Scientist: A lone tryptophan sits on a strand in this site, with greasy residues and acidic side chains for company. The target is a nucleotidyltransferase family protein from Lentisphaerota.

Target: MMENGIKPAIFKHLEVYGVPFVVIGGHAVNYYGFVRATEDVDIVFLRTPASEKKLFQALQEIHASWISNEVDPDTGYEKEIPVSMGFLESNHLMMLNTDLGYLDIFDFIPGFPEISTEELFDTAENYRGTKIVSLEWLKKIKSASGRSKDLEDLKNLP

Starting minibinder: QPPRRSKRKYRKIVQIIDNTLERLLENGSDLDPTVLRILRSMLDDIRFPNNPAVRKKIETLKDALDTMDVEEILSNLEDLEKFLDSS

This is the structural model for those sequences.
């Protein structure tokens, strides 16, 4: 259950722009009943030329930026760079700051890049218009990670 | 010290590549050139404009992926992970 039945604003924003995505990660874990704090929104995006344009428009509206490894000598912090179409077209994993929070976008299934992302879309559950990764796939993704946080999530999933 | 967000992405990419290869090898799967090309392209997400030593390591890893040299792939992934952890 997503946060008292209210979905994150970022999902509605992407849906308004017609961006095809499936929710994974901590918000999917919350949906299946293991509620815990999660800072990042994690999604798998279905990449096509048409969906790239929709995603770019959605990201521009919320001022999405990525963090380069180039340090600004005036501030001492890594530079934040606005998302460009070139960045979007050339990156498989986009870890973004946005007006609506942190957003991680995969164009592949984490841990299973050899399997088409359509597998997630074809098996996803629909909660109030939002596609949520199936429990089976959520468990596979968590198992492939091997991180202690992910293993703890596995123990608590139904 | 302030968080290093760029290194979080690089660590995630390296971890995904490593875990994928280990899973496929444990299952006795032949390495599919299509999968190796996907993993190779993920390395382009890692940007090191001002570190020629790391850039060289990335190119060596790409060459190992092109020749399907599993021991070199895993060795170079380990070295890159150590570098990311040490800074």
């Amino acid at each position: 259950m997503m946060e008292n039945g209210i979905k994150p604003a970022i999902f509605k924003h992407l849906e308004v722009y017609g961006v095809p995505f499936v929710v994974i990660g901590g918000h999917a874990v919350n949906y299946y009943g293991f509620v815990r704090a999660t800072e990042d929104v994690d999604i798998v995006f279905l990449r096509t030329p048409a969906s790239e344009k929709k995603l770019f428009q959605a990201l521009q509206e919320i001022h999405a930026s990525w963090i380069s490894n180039e340090v600004d000598p005036d501030t001492g912090y890594e530079k934040e760079i606005p998302v460009s179409m070139g960045f979007l077209e050339s990156n498989h994993l986009m870890m973004l700051n946005t007006d609506l929070g942190y957003l991680d976008i995969f164009d592949f299934i984490p841990g299973f890049p050899e399997i088409s992302t359509e597998e997630l879309f074809d098996t996803a559950e629909n909660y109030r218009g939002t596609k949520i990764v199936s429990l089976e796939w959520l468990k596979k993704i968590k198992s492939a990670s091997g991180r202690s946080k992910d293993l703890e999530d596995l123990k608590n999933l139904p | 010290q302030p968080p290093r967000r760029s290194k979080r992405k690089y660590r995630k990419i390296v971890q995904i590549i490593d875990n994928t290869l280990e899973r496929l090898l444990e299952n006795g799967s032949d390495l599919d050139p299509t999968v190796l090309r996907i993993l190779r392209s993920m390395l382009d997400d890692i940007r090191f404009p001002n570190n020629p030593a790391v850039r060289k390591k990335i190119e060596t890893l790409k060459d190992a992926l092109d020749t399907m040299d599993v021991e070199e792939i895993l060795s170079n992934l380990e070295d890159l992970e150590k570098f990311l952890d040490s800074s």

Colleague: The structures and binding effects here all come from computation rather than measurement. Each step is compared with the reference, the best design so far.

Scientist: What does R4K/L24F do to the binder?

Colleague: Computed binding holds level, so the start remains the reference. In the opening loop, lysine only brushes target E78, as arginine does. F24, in helix 1, leans more fully on target E114, to no evident benefit.

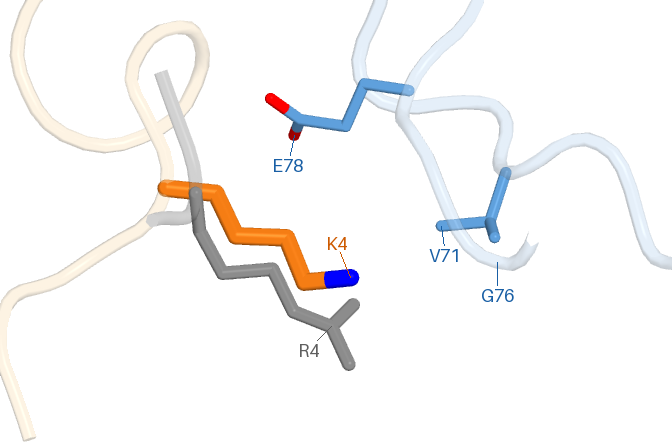
R4K near target V71, G76 and E78, with the old side chain gray, the new one orange and target residues blue. Each close-up shows one of several predicted models, with close polar atoms joined by dashes; the text goes by what most predictions agree on, which may be fewer bonds.

Scientist: And I16T/R37D?

Colleague: It ranks better and becomes the reference. In helix 1, T16 keeps isoleucine's contact with target F108, reaches P113 and hydrogen-bonds to the G111 backbone. A small polar side chain may suit that loop, though position 37 in helix 2, which makes no lasting contact, could contribute.

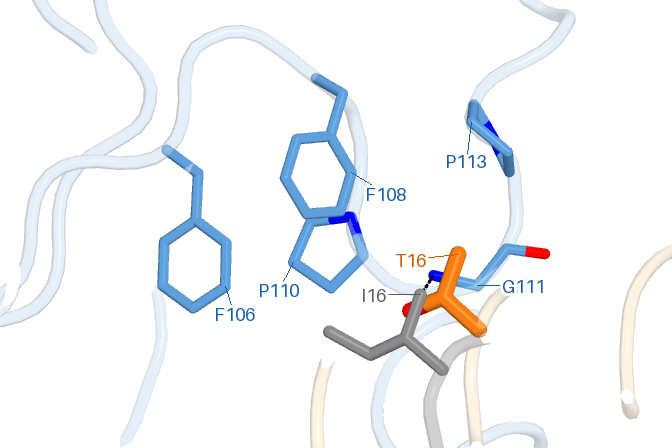
I16T beside target F108, G111 and P113.

Scientist: What about R5Y/F48K?

Colleague: Computed binding goes down, and the binder moves. In the opening loop, tyrosine keeps target I67 but loses arginine's salt bridge to D104 and contacts with M95 and Y102. K48, in the loop after helix 2, gives up target N69. Either loss could matter.

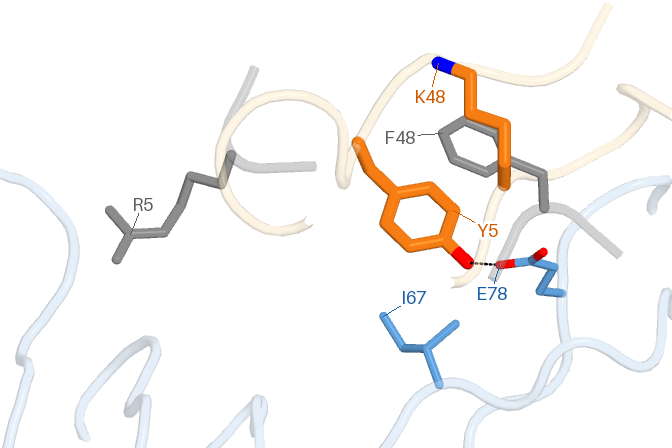
R5Y/F48K with target I67 and E78, the old binder overlaid on the new pose.

Scientist: Next, I13T/S41G?

Colleague: That is inferior by the score, with altered docking. In helix 1, I13 rests against target L93 and F108, whereas threonine merely grazes L93 and M95. Glycine in helix 2 drops serine's hydrogen bond to target H92 and may also loosen the helix.

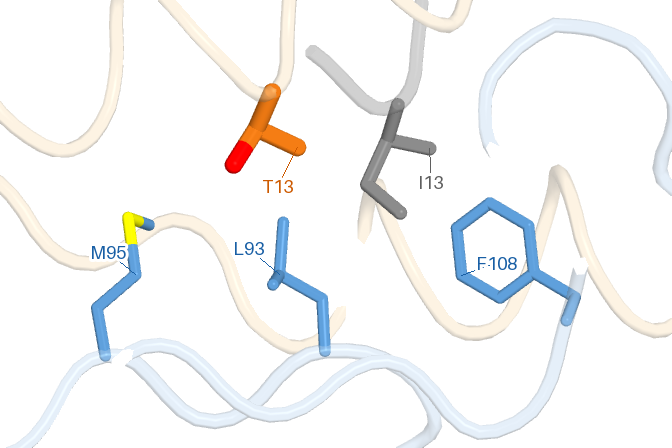
I13T near target L93, M95 and F108.

Scientist: How does K9T/F48D fare?

Colleague: It ranks worse, and the binder repositions. K9, in helix 1, hydrogen-bonds to target N91 and the L93 backbone; threonine, probably too short, retains only M95. D48 hardly reaches target N69.

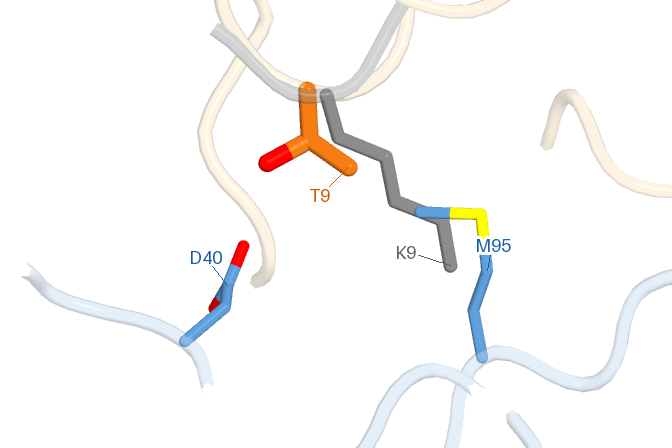
K9T near target D40 and M95, the old binder overlaid on the new pose.

Scientist: What happens with D45R/N50E?

Colleague: It is predicted to improve binding greatly and becomes the reference. In helix 2, D45 touches target N91, H92 and L93. Arginine keeps a hydrogen bond to the L93 backbone, adds one to N91 and lies against F87, M94 and M95, where its long hydrocarbon stem plausibly fits. Loop residue 50 loses its bond to target E70. The binder resettles, with K9 now pairing with target D40 and D42, so the gain may extend beyond the arginine.

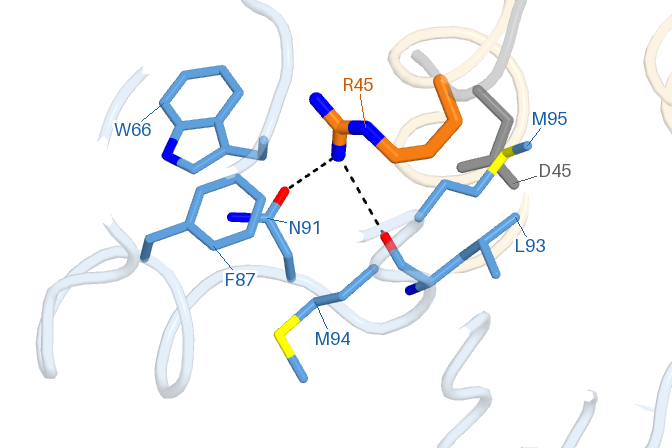
D45R among target F87, N91, L93, M94 and M95, the old binder overlaid on the new pose.

Scientist: And S6T/N19D?

Colleague: Computed binding falls sharply, although loop residue T6 gains a hydrogen bond to target E78. In helix 1, N19 donates a hydrogen bond to the target's A144 backbone, which aspartate cannot do. That may contribute, as may R45 slipping off target F87 and M94.

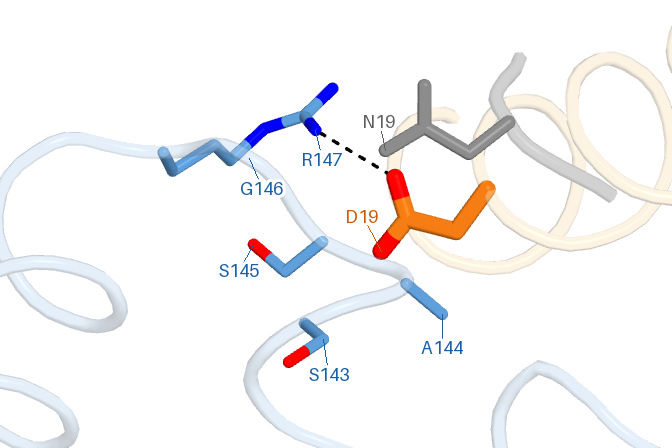
N19D beside target A144, S145 and R147.

Scientist: What of T20V/R45Q?

Colleague: It ranks far worse, in a changed pose. Valine in helix 1 lacks threonine's hydroxyl and loses its bond to the target's G111 backbone. Q45 still bonds to target N91 and L93 but leaves F87, M94 and M95, suggesting that those polar contacts alone are insufficient.

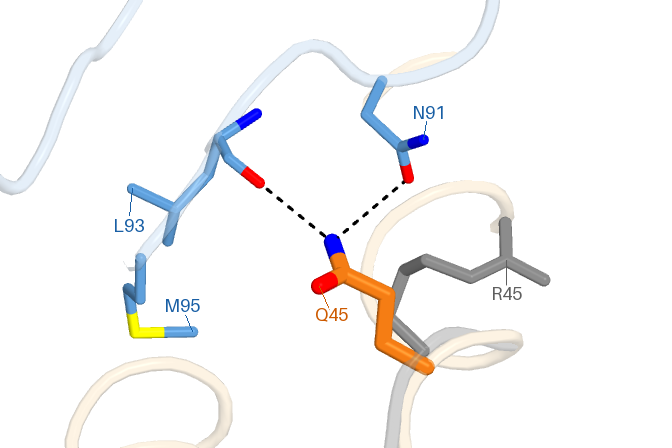
R45Q near target N91, L93 and M95, the old binder overlaid on the new pose.

Scientist: Then P3S/V54A?

Colleague: The pair is predicted to impair binding. Neither position, in the opening loop or helix 3, holds the target before or after. Binder R5 loses target M95 and L96, but the contacts don't reveal why.

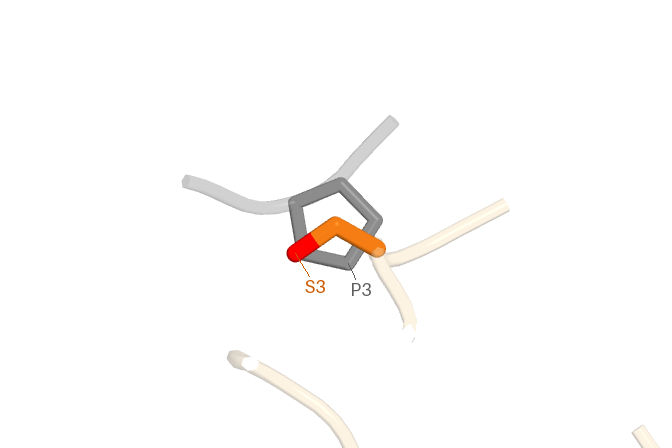
P3S, with no target residue close enough to draw.

Scientist: How about L24F/R47S?

Colleague: The ranking is essentially unchanged, so the reference stays. F24 meets target E114 just as leucine does. After helix 2, serine trades arginine's contacts with target I67, S68 and N69 for a hydrogen bond to E78, apparently an even exchange.

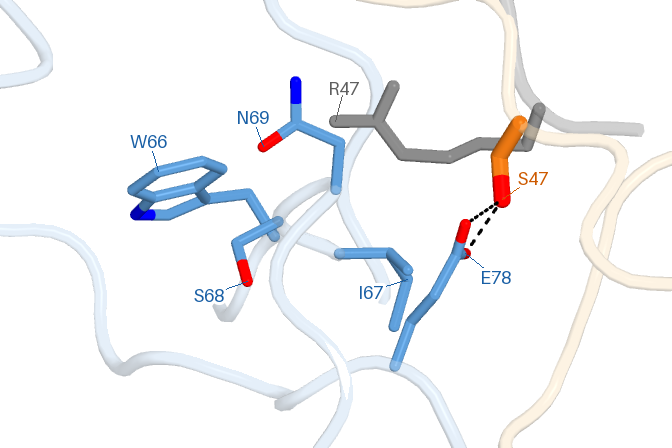
R47S near target I67, S68, N69 and E78.

Scientist: What does K9N/T16D give?

Colleague: Computed binding goes down. Neutral, shorter asparagine forfeits K9's salt bridges to target D40, D42 and D104. T16 only skims the target in this reference, and aspartate there gains a salt bridge to R147, which seems not to compensate.

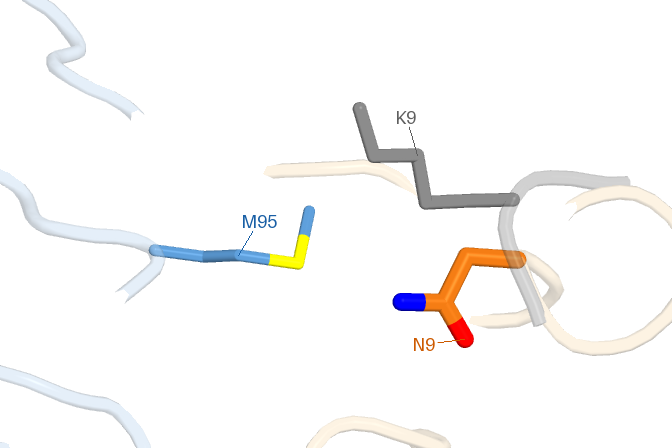
K9N near target M95, the old binder overlaid on the new pose.

Scientist: And D32S/I46L?

Colleague: It ties with the reference and isn't kept. Both loop positions stay clear of the target. Binder R55 loses its hydrogen bond to target N69 without apparent cost.

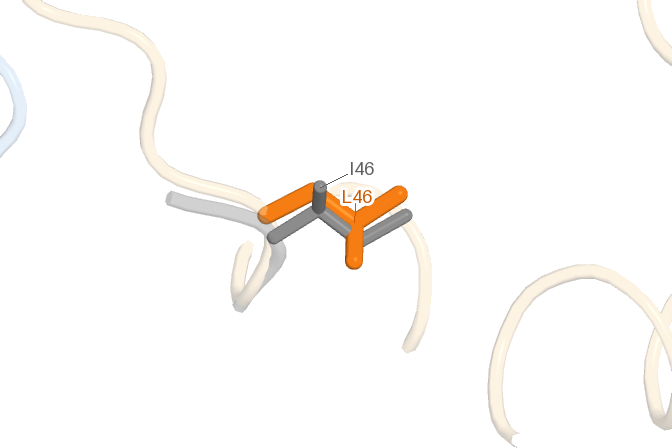
I46L, with no target residue close enough to draw.

Scientist: Where does R4Y/L24Y land?

Colleague: It is far inferior by the score. Position 4 goes from grazing target Y102 to grazing E78, while Y24 adds a hydrogen bond to E114. Those contacts explain little; the cost may lie in binder R5 losing target L96 and Y102, and K9 losing D42.

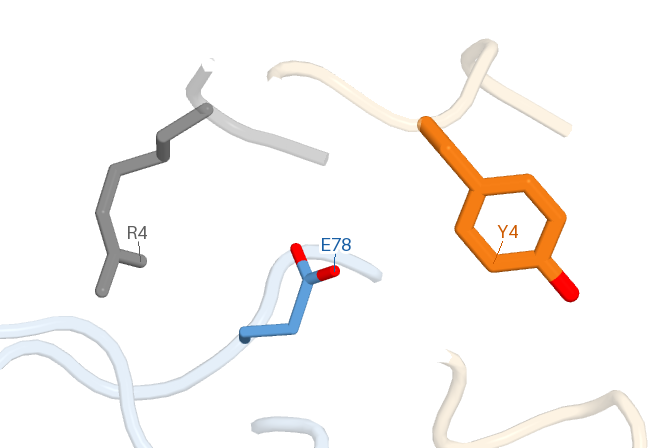
R4Y near target E78, the old binder overlaid on the new pose.

Scientist: What about D37A/R55S?

Colleague: Computed binding drops steeply as the binder reorients. Position 37 just brushes target H92 either way, while serine in helix 3 loses R55's hold on N69. That hydrogen bond seemed dispensable earlier, so the wider rearrangement, which pulls R5 from target D40, may matter more.

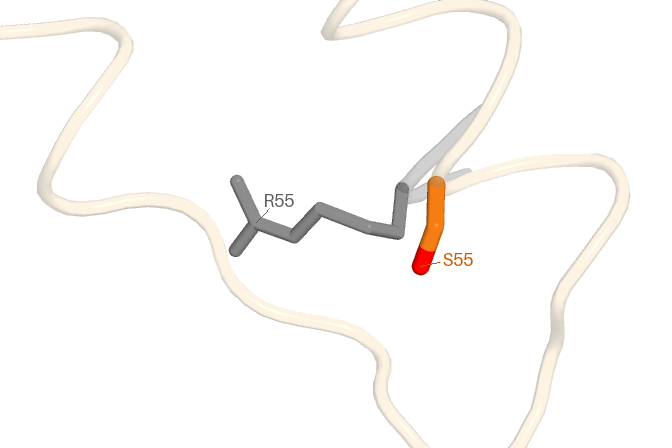
R55S, the old binder overlaid on the new pose, with no target residue close enough to draw.

Scientist: And Q1K/R8Y?

Colleague: It ranks level, leaving the reference in place. The binder's first residue touches target Y77 either way. Tyrosine in helix 1 removes R8's like-charge encounter with target K149 but makes no lasting contact itself.

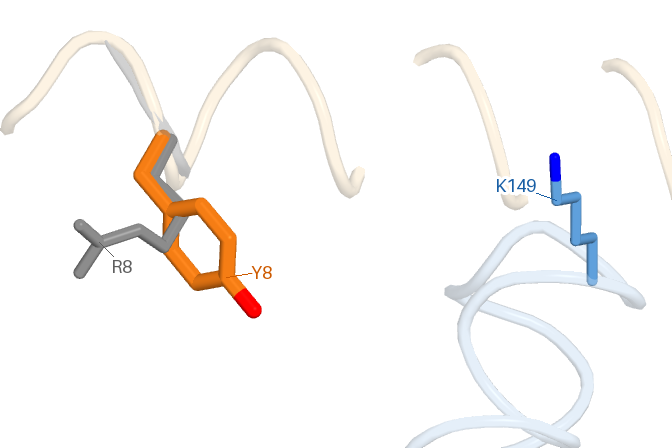
R8Y near target K149.

Scientist: How does R11Y/R47H do?

Colleague: Computed binding hardly moves, and neither mutation is kept. Y11, in helix 1, gains a hydrogen bond to target R147 where arginine has no contact. H47 preserves the bonds to target N69 and the I67 backbone, so this position again looks tolerant.

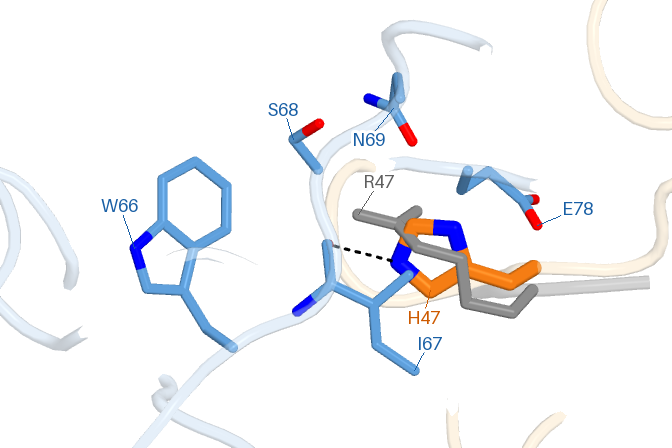
R47H near target I67, S68 and N69.

Scientist: What comes of I38L/R45F?

Colleague: It is predicted to impair binding severely, and the docking changes. In helix 2, leucine keeps target H92 and F108 but loses P113. F45 reaches F87 and the tryptophan, W66, but abandons M94 and M95 and cannot make arginine's hydrogen bonds. Hydrophobic bulk alone seems a poor substitute.

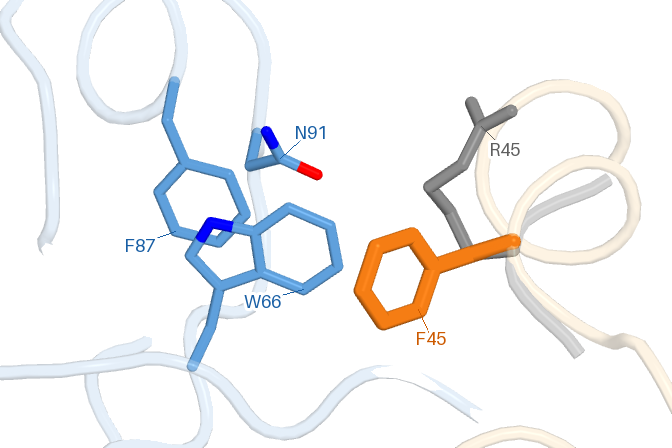
R45F near target W66, F87 and N91, the old binder overlaid on the new pose.

Scientist: And R4H/I38L?

Colleague: That ranks much worse. H4 loses arginine's faint touch on target Y102. L38 meets H92, F108 and P113 as isoleucine does, yet the binder moves and K9's salt bridges break. Both designs with I38L fall far, hinting that isoleucine's shape matters, though neither isolates it.

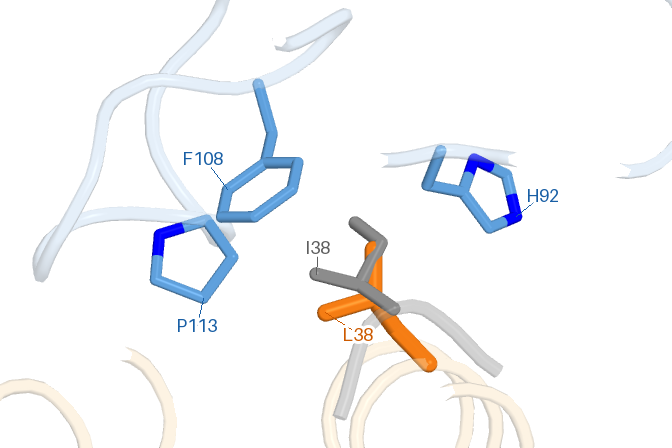
I38L beside target H92, F108 and P113.

Scientist: Which design comes out best?

Colleague: The one carrying I16T/R37D/D45R/N50E, which ranks far above the start and has a confidently predicted interface.

Final design: QPPRRSKRKYRKIVQTIDNTLERLLENGSDLDPTVLDILRSMLDRIRFPENPAVRKKIETLKDALDTMDVEEILSNLEDLEKFLDSS

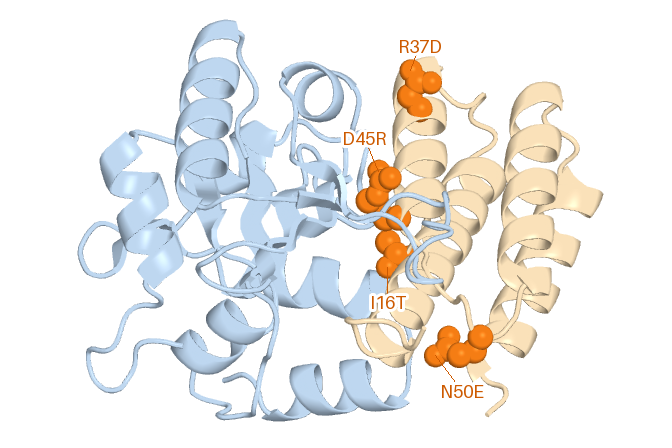
The final complex, target pale blue and binder pale orange, with side chains that differ from the start as orange spheres.

Scientist: So what does this target want?

Colleague: Mutations come in pairs, so individual roles are inferred. The predictions favor arginine at binder position 45, combining packing against target F87, M94 and M95 with hydrogen bonds to N91 and L93. They favor long, positive side chains at 5 and 9, facing the acidic patch of D40, D42 and D104.

Hydrophobic binder residues I13, I38 and M42 cover target M95, F108 and P113. Binder N19, T20 and S41 supply hydrogen bonds to the target backbone, R23 pairs with E114, and threonine is favored at 16. Position 47 accepts other polar residues, and 24 tolerates phenylalanine.

The predictions argue against shortening or neutralizing binder residues 5, 9 and 45, removing the donors at 19 and 20, or putting leucine at 38. An added contact is no sure gain, especially when R5, K9 or R45 is displaced.